# A helical minibinder against an LprI-like domain

The starting design was a 64-residue helical minibinder set against the lysozyme inhibitor LprI-like N-terminal domain-containing protein from Pseudomonadota.

Target sequence: MQGVPAQSEDTADPIDKALRACLAADRGQSTAGMVECLGIAYEAWDRELNRTYDQLMRSLDQASRDKLRAAQRQWLVFRDADMAFQRQEFVAGNGKYGTLAGVTLASDNVETIRRRVMTLRAYLGPD

Starting binder: SIEEELDKAAEELDDEGKRIFEILKKEYDNLKAADPTPENKEAAAEALLRIIKFAFHHGFKNQQ

Predicted structure:
């Protein structure tokens, strides 16, 4: 059973589709190319996060906006701390796992920001 | 190659990790051998990413 069908939406997200196509293409056939594909997806999700956050803020009353603003600030702090921990793990594994560590870090970062976008979208509903 | 790096990383896994790696690798090999439609190529790419993440995360915890 899908864990969050409403948050994953029934249609493929264009950003997810673009990432899959990038990874499947010739340039995605190396770890460096995979990291490039994931970086593009990360930037697309970052733009989508900002757009979704602004849209949600415009739909809320002031008390709710204040709460969301505080929550988003703390999420950004957590994200930065989590990425610092991930970079530490990358250093500890560097050399043994070669470029696989870089792909994993890039992929985990995409999933983290994608998940936040999906959470915010759930508050907006279908439109 | 990515496959050579994966095979090297798999040698560092414990017995359970090696068993899971083989299951994931078989799924990837099946998708790679499938008719090369865009959908199958994309599924193969996702399966490959899944193996890479598994090998790193599982193998990393066994470094102590």
């Amino acid at each position: 059973m899908q864990g969050v069908p409403a948050q994953s939406e029934d249609t493929a997200d264009p950003i997810d589709k673009a990432l899959r196509a990038c990874l499947a293409a010739d340039r995605g056939q190396s770890t460096a190319g995979m990291v490039e594909c994931l970086g593009i997806a990360y930037e697309a999700w970052d733009r989508e996060l900002n757009r979704t956050y602004d849209q949600l803020m415009r739909s809320l009353d002031q008390a709710s906006r204040d709460k969301l603003r505080a929550a988003q600030r703390q999420w950004l702090v957590f994200r930065d701390a989590d990425m610092a921990f991930q970079r530490q793990e990358f250093v500890a594994g560097n050399g043994k796992y070669g470029t696989l560590a870089g792909v994993t870090l890039a992929s985990d970062n995409v999933e983290t920001i994608r998940r936040r976008v999906m959470t915010l979208r759930a508050y907006l509903g279908p439109d | 190659s990515i496959e050579e790096e994966l095979d090297k990383a798999a040698e560092e896994l414990d017995d359970e990790g090696k068993r899971i790696f083989e299951i994931l690798k078989k799924e990837y090999d099946n998708l790679k051998a499938a008719d090369p439609t865009p959908e199958n190529k994309e599924a193969a790419a996702e399966a490959l990413l899944r193996i890479i993440k598994f090998a790193f995360h599982h193998g990393f915890k066994n470094q102590q």

The binder's third helix supplied most of the interface. At one end, Glu42 and Glu46 formed salt bridges with the target's Arg20. In the middle, Leu49 and Ile52 covered the target's Met34, while Lys53 and His57 reached its Asp108. Farther along, Phe56 and Phe60 lay near the target's Tyr97 loop. The first helix added contacts through Ile2, Glu5, Leu6 and Glu12.

Every structure here was computed, and every binding outcome is a prediction rather than a measurement. Each variant was built on the running best and compared with it.

## The third helix, from Arg20 to Asp108

E42K ranked lower than the start. The binder's Glu42 had paired with the target's Arg20 and rested against Ala21 and Ala24, whereas lysine kept only a packing contact with Arg20. Replacing an attractive charge pair with two neighboring positive charges was the likely cost.

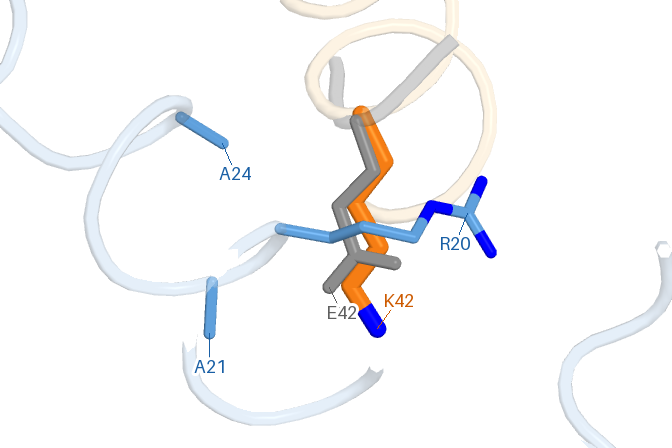
E42K beside the target's Arg20, Ala21 and Ala24, with the old side chain gray, the new one orange and target residues blue. Here and below, any dashes link polar atoms that lie close in one sampled model; only those that persist from model to model count as bonds in the text.

L49R+K53T was predicted to weaken binding. Arg49 still lay against the target's Met34, reached Leu38 and hydrogen-bonded to Ser107, but it brought a charge into greasy surroundings. The shorter Thr53 retained Thr104 while losing Ser107 and the Asp108 salt bridge. Either mutation could have been responsible.

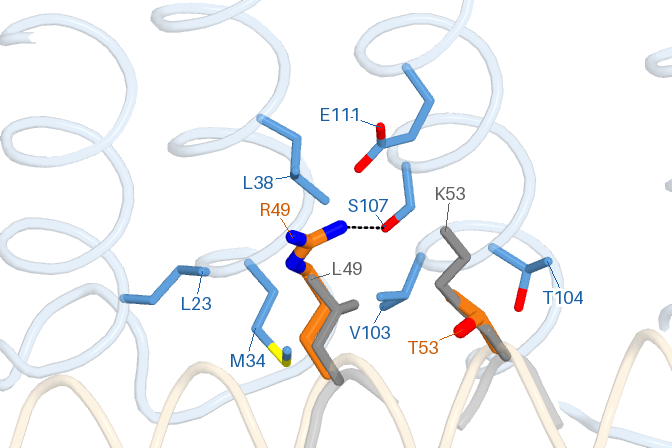
L49R+K53T among target residues including Met34, Leu38, Thr104 and Ser107.

E42V+L49M was a poorer predicted binder. Met49 kept the target's Met34 and traded Ser107 for Leu23 and Val103, reasonable company for a hydrophobic side chain. Val42, however, gave up the Arg20 salt bridge and both alanine contacts. That loss echoed E42K, though methionine's own effect was not separated.

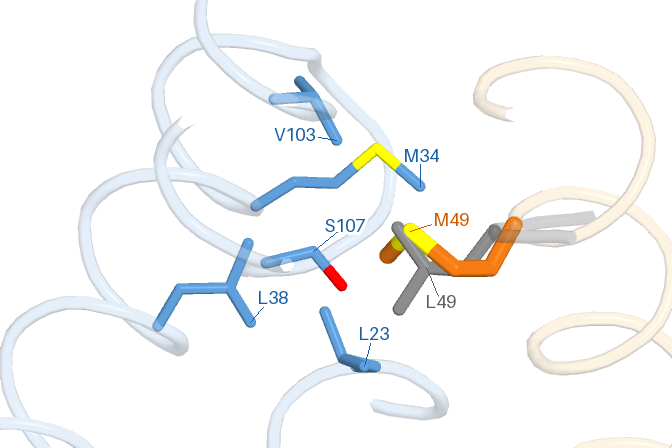
L49M with the target's Leu23, Met34, Leu38, Val103 and Ser107.

K53M was less likely to bind, by the model. Methionine preserved the packing against the target's Thr104 and Ser107, but lost the hydrogen bond to Ser107 and the salt bridge to Asp108. This suggested that lysine's charged tip mattered beyond the contact made by its stem.

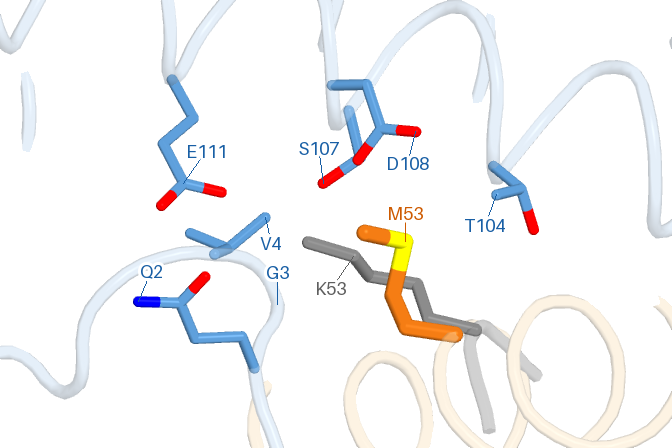
K53M facing the target's Thr104, Ser107, Asp108 and Glu111.

## Around the target's Tyr97 loop

F56G left predicted binding about unchanged. The binder's Phe56 had covered the target's Tyr97, Ala101 and Thr104, while glycine only grazed Phe90 and Thr104. Backbone hydrogen bonds from Gly59 and Phe60 to Tyr97 disappeared, and one from Ile52 to Thr104 appeared. The ring was apparently dispensable despite its contacts, and the starting design stayed in place.

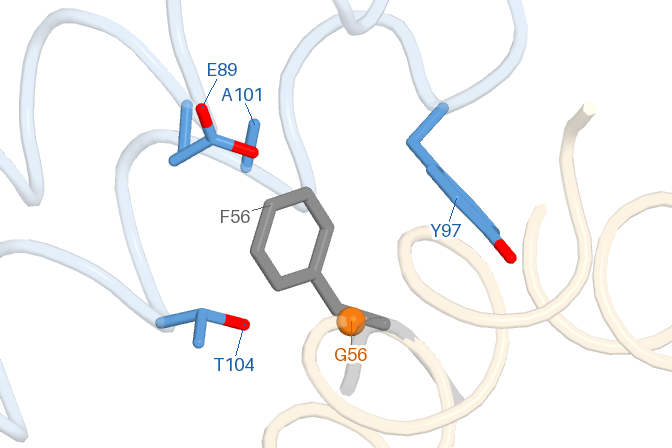
F56G near the target's Glu89, Tyr97, Ala101 and Thr104.

F60Y was predicted to improve binding and became the running best. Phe60 had packed against the target's Glu89, with its backbone bonded to Tyr97. Tyrosine packed against Glu89, Phe90 and Tyr97 together. That broader fit plausibly outweighed the loss of backbone hydrogen bonds to Tyr97 and Thr99, and a ring with a polar tip suits a patch that is both aromatic and acidic.

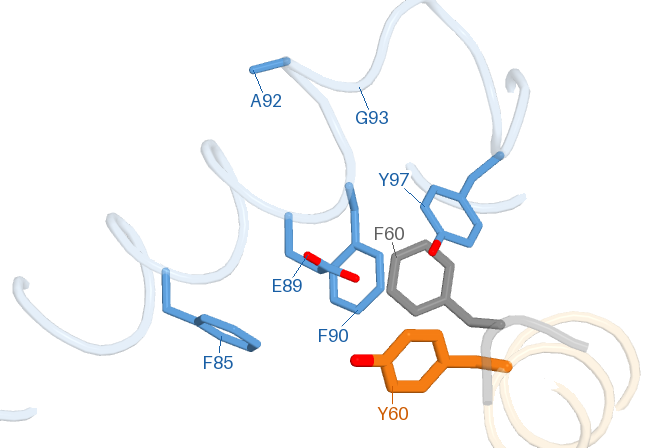
F60Y with target residues including Glu89, Phe90 and Tyr97.

L48Y+Y60L ranked below the new running best. Tyr48 made firmer contact with the target's Met34 than leucine had, but Leu60 merely brushed Glu89, Gly93 and Tyr97. Losing the ring's packing at position 60 seemed the likelier cause, although the mutations were not tested apart.

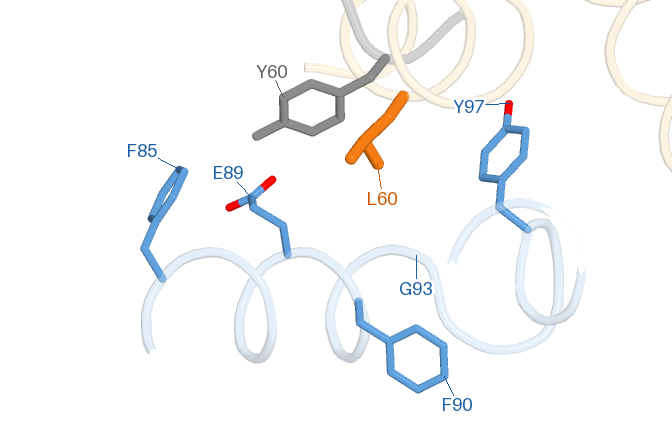
Y60L near the target's Glu89, Phe90, Gly93 and Tyr97.

## Both helices along the target's Thr99 to Glu111 stretch

E5D+L49P ranked far lower, and the model could not place the binder with confidence. Glu5 had hydrogen-bonded to the target's Thr99 and touched Leu100, and Leu49 had covered Met34. Proline lacks the backbone NH that a helix needs, so it may have disrupted the main binding helix. The shorter reach of Asp5 could also have contributed.

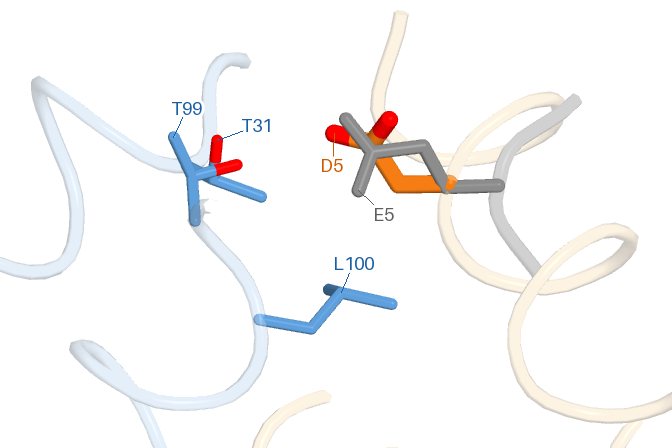
E5D with the target's Thr31, Thr99 and Leu100.

K41T+K53Q was predicted to impair binding. Position 41 only skimmed the target's Ala24 with either residue. Gln53 hydrogen-bonded to Ser107, Asp108 and Glu111, but could not form lysine's salt bridge. Elsewhere, the binder's Glu12 gained a salt bridge to Lys96, while Glu42 lost its bridge to Arg20 and Tyr60 left Phe90. The added hydrogen bonds evidently did not compensate, and neither mutation could be singled out.

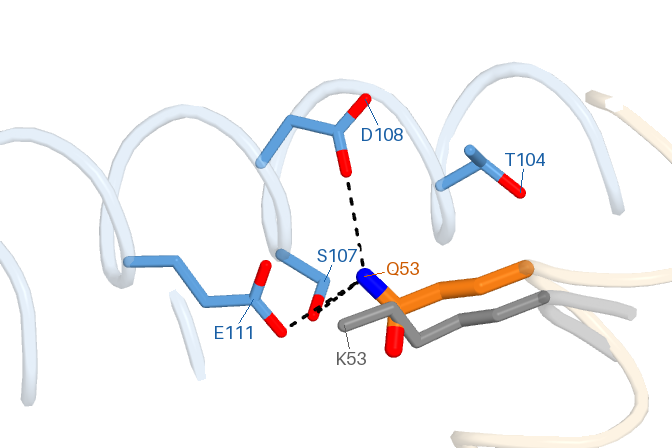
K53Q beside the target's Thr104, Ser107, Asp108 and Glu111.

F56E made a poorer predicted binder. In the running best, Phe56 touched the target's Phe90, Tyr97, Ala101 and Thr104. Glutamate lost both aromatic partners and lay against Leu100, Ala101 and Thr104, while Tyr60 also slipped off Phe90 and Tyr97. Since glycine had been tolerated, a charge in this largely nonpolar pocket was a more plausible problem than the missing ring.

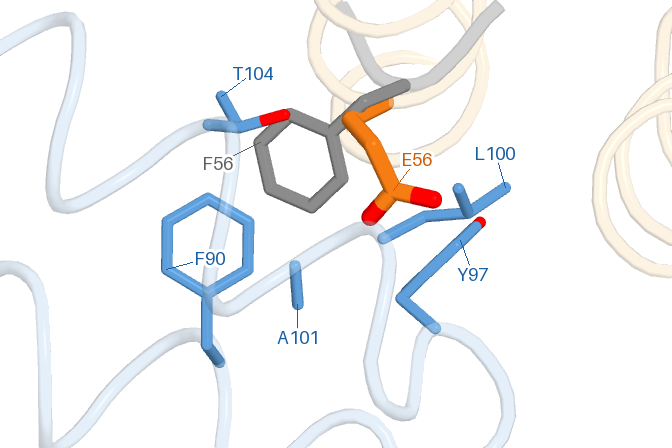
F56E among the target's Phe90, Tyr97, Leu100, Ala101 and Thr104.

L48M+K53R ranked about level with the running best and was not kept. Met48, like leucine, hardly reached the target's Met34. Arg53 lost the Ser107 hydrogen bond but retained the packing and the Asp108 salt bridge, consistent with positive charge being the useful feature there.

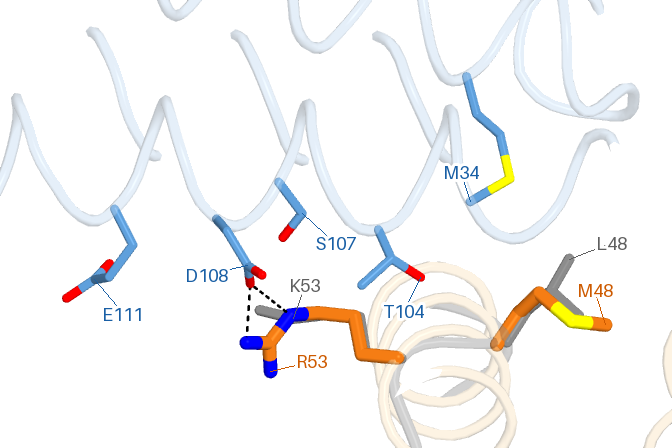
L48M+K53R with the target's Met34, Thr104, Ser107, Asp108 and Glu111.

I52L+Y60A was predicted to weaken binding greatly. Leu52 touched the same target residues as isoleucine: Met34, Leu100 and Val103. Ala60 lost all of tyrosine's packing and made only a backbone hydrogen bond to Tyr97. The missing ring was the obvious suspect, but leucine's different shape could have mattered too, as the binder's Leu6 and Ala45 also lost contacts.

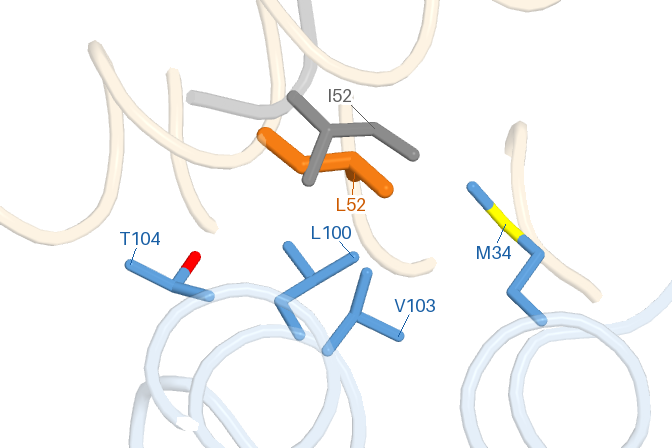
I52L against the target's Met34, Leu100, Val103 and Thr104.

## The first helix and the ends of the third

A9Y made no clear difference to predicted binding and was left behind. The binder's Ala9 had scarcely reached the target's Leu100, and tyrosine packed against it. Extra contact with a residue already covered by Leu6 and Ile52 may have had little to add.

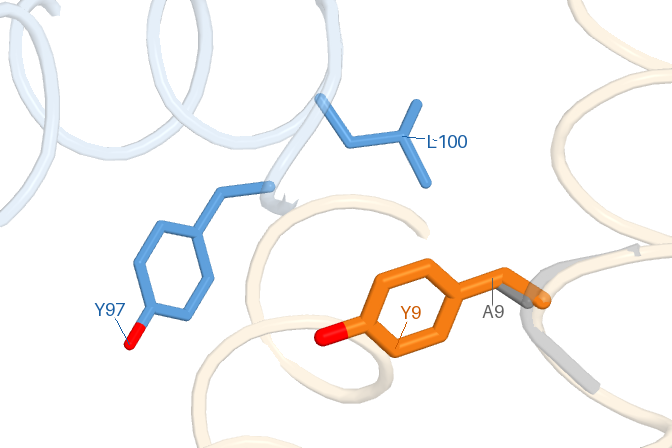
A9Y near the target's Tyr97 and Leu100.

K41A ranked lower. Both lysine and alanine made only glancing contact with the target's Ala24, so the local contacts did not explain the result. At the far end of the helix, Tyr60 lost Phe90 and Tyr97, hinting at a shift in how the binder sat. This also suggested that position 41 could have contributed to the earlier K41T+K53Q result.

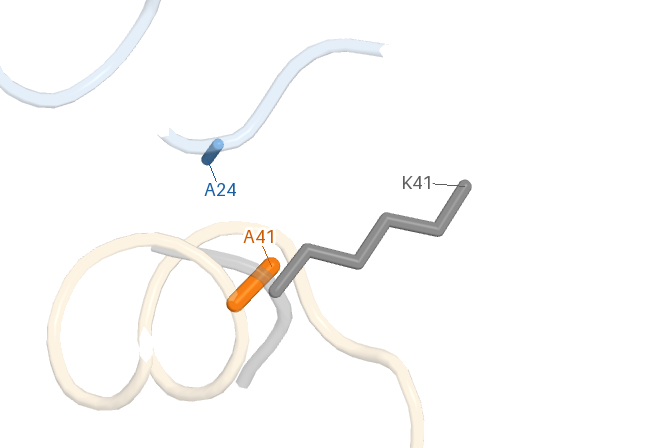
K41A beside the target's Ala24.

E5W was less likely to bind, according to the model. Tryptophan packed against the target's Thr99 and Leu100 but lost glutamate's hydrogen bond to Thr99. The binder's Leu48 and Phe56 gained contacts, while Ile2 came off Thr31 and Leu6 came off Leu100. The bulky ring may have crowded out its neighbors on the first helix.

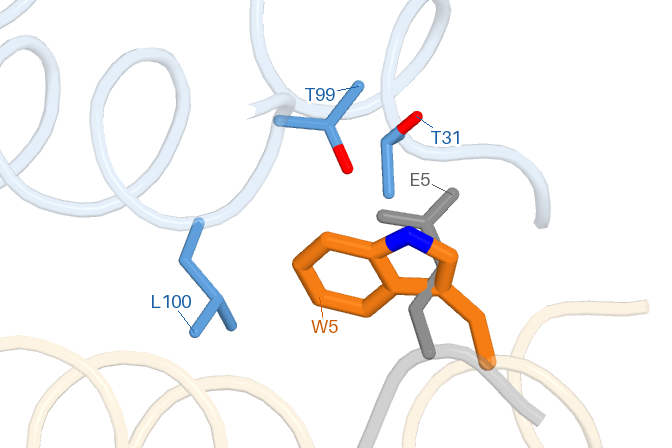
E5W with the target's Thr31, Thr99 and Leu100.

F56V+K61E was predicted to strengthen binding and became the running best, retaining F60Y. Val56 kept the target's Phe90, Tyr97 and Thr104 and exchanged Ala101 for Leu100. The binder's Glu5 gained contacts with Thr99 and Glu12 met Lys96, although Tyr60 stopped packing against Tyr97. A compact hydrophobic residue may have let the helices settle closer. Position 61 had no persistent target contact before or after, but its charge reversal could still have helped, so the credit belonged to the pair.

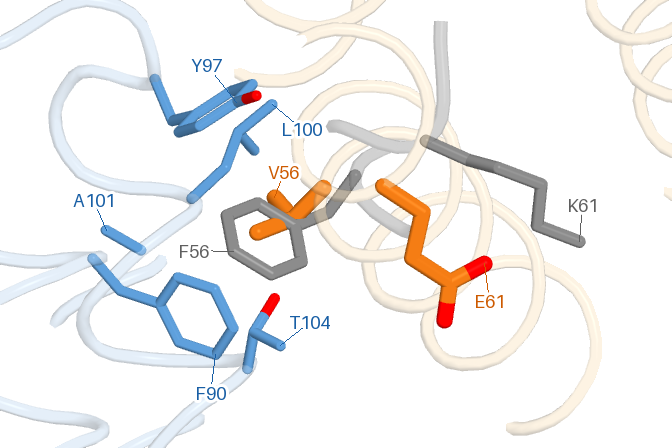
F56V+K61E with the target's Phe90, Tyr97, Leu100, Ala101 and Thr104.

A9L ranked about the same and was not carried forward. Where alanine had grazed the target's Leu100, leucine reached Tyr97, but Glu5 lost its packing against Thr99 and Glu12 left Lys96. As with tyrosine, a larger residue here brought no net predicted gain.

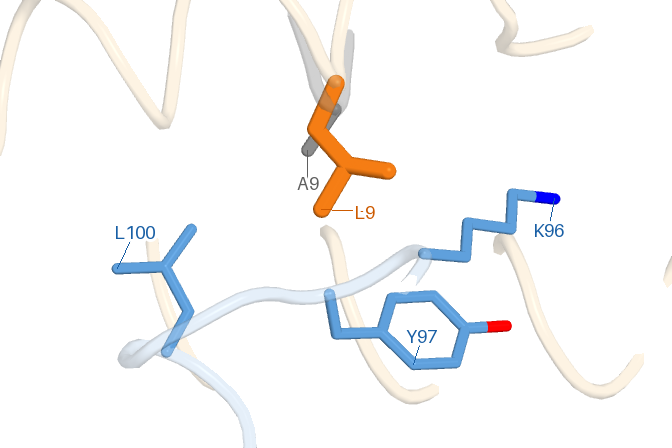
A9L near the target's Lys96, Tyr97 and Leu100.

H58Y left the prediction essentially where it was and was also not kept. Neither histidine nor tyrosine held a lasting contact with the target, which fitted the neutral result. The only loss was the packing of the binder's Glu5 against Thr99.

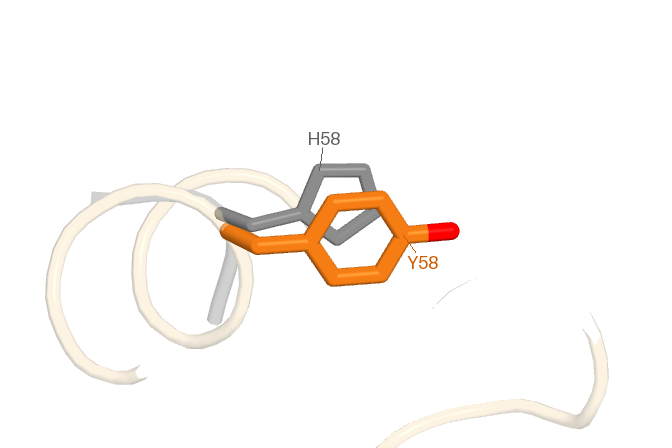
H58Y, with no target residue close enough to be drawn.

## What this target wants from a binder

The overall best design was F56V+F60Y+K61E, which ranked higher than the start and had a confidently predicted interface.

Final binder: SIEEELDKAAEELDDEGKRIFEILKKEYDNLKAADPTPENKEAAAEALLRIIKFAVHHGYENQQ

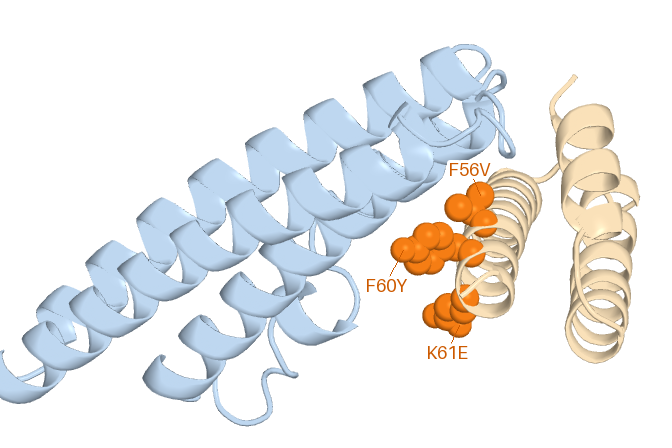
The final complex, with the target pale blue, the binder pale orange and side chains that differ from the start as orange spheres.

The predictions favored a third helix with a hydrophobic middle and complementary charges on either side. They favored glutamate at binder position 42, joining Glu46 against the target's Arg20, and lysine or arginine at 53 near Asp108. In the final model, however, Lys53 hydrogen-bonded to Ser107 without its salt bridge, and His57 held Asp108. Leu49 and Ile52 covered the target's Met34, with Ile52 also reaching Leu100 and Val103, though neither was mutated alone.

Near the Tyr97 loop, the predictions favored tyrosine at 60, which finally packed against the target's Phe90 and hydrogen-bonded to Glu89. Position 56 did not need a ring, and valine served well alongside Glu61. They also favored keeping Glu5 against the target's Thr99, and keeping Lys41 despite its slight contact.

The changes to avoid, by these predictions, were removing the charge at 42 or 53, putting an acid at 56, losing the ring at 60, placing a bulky ring at 5 and, probably, introducing proline into the binding helix. Larger side chains at 9 and 58 offered no predicted benefit.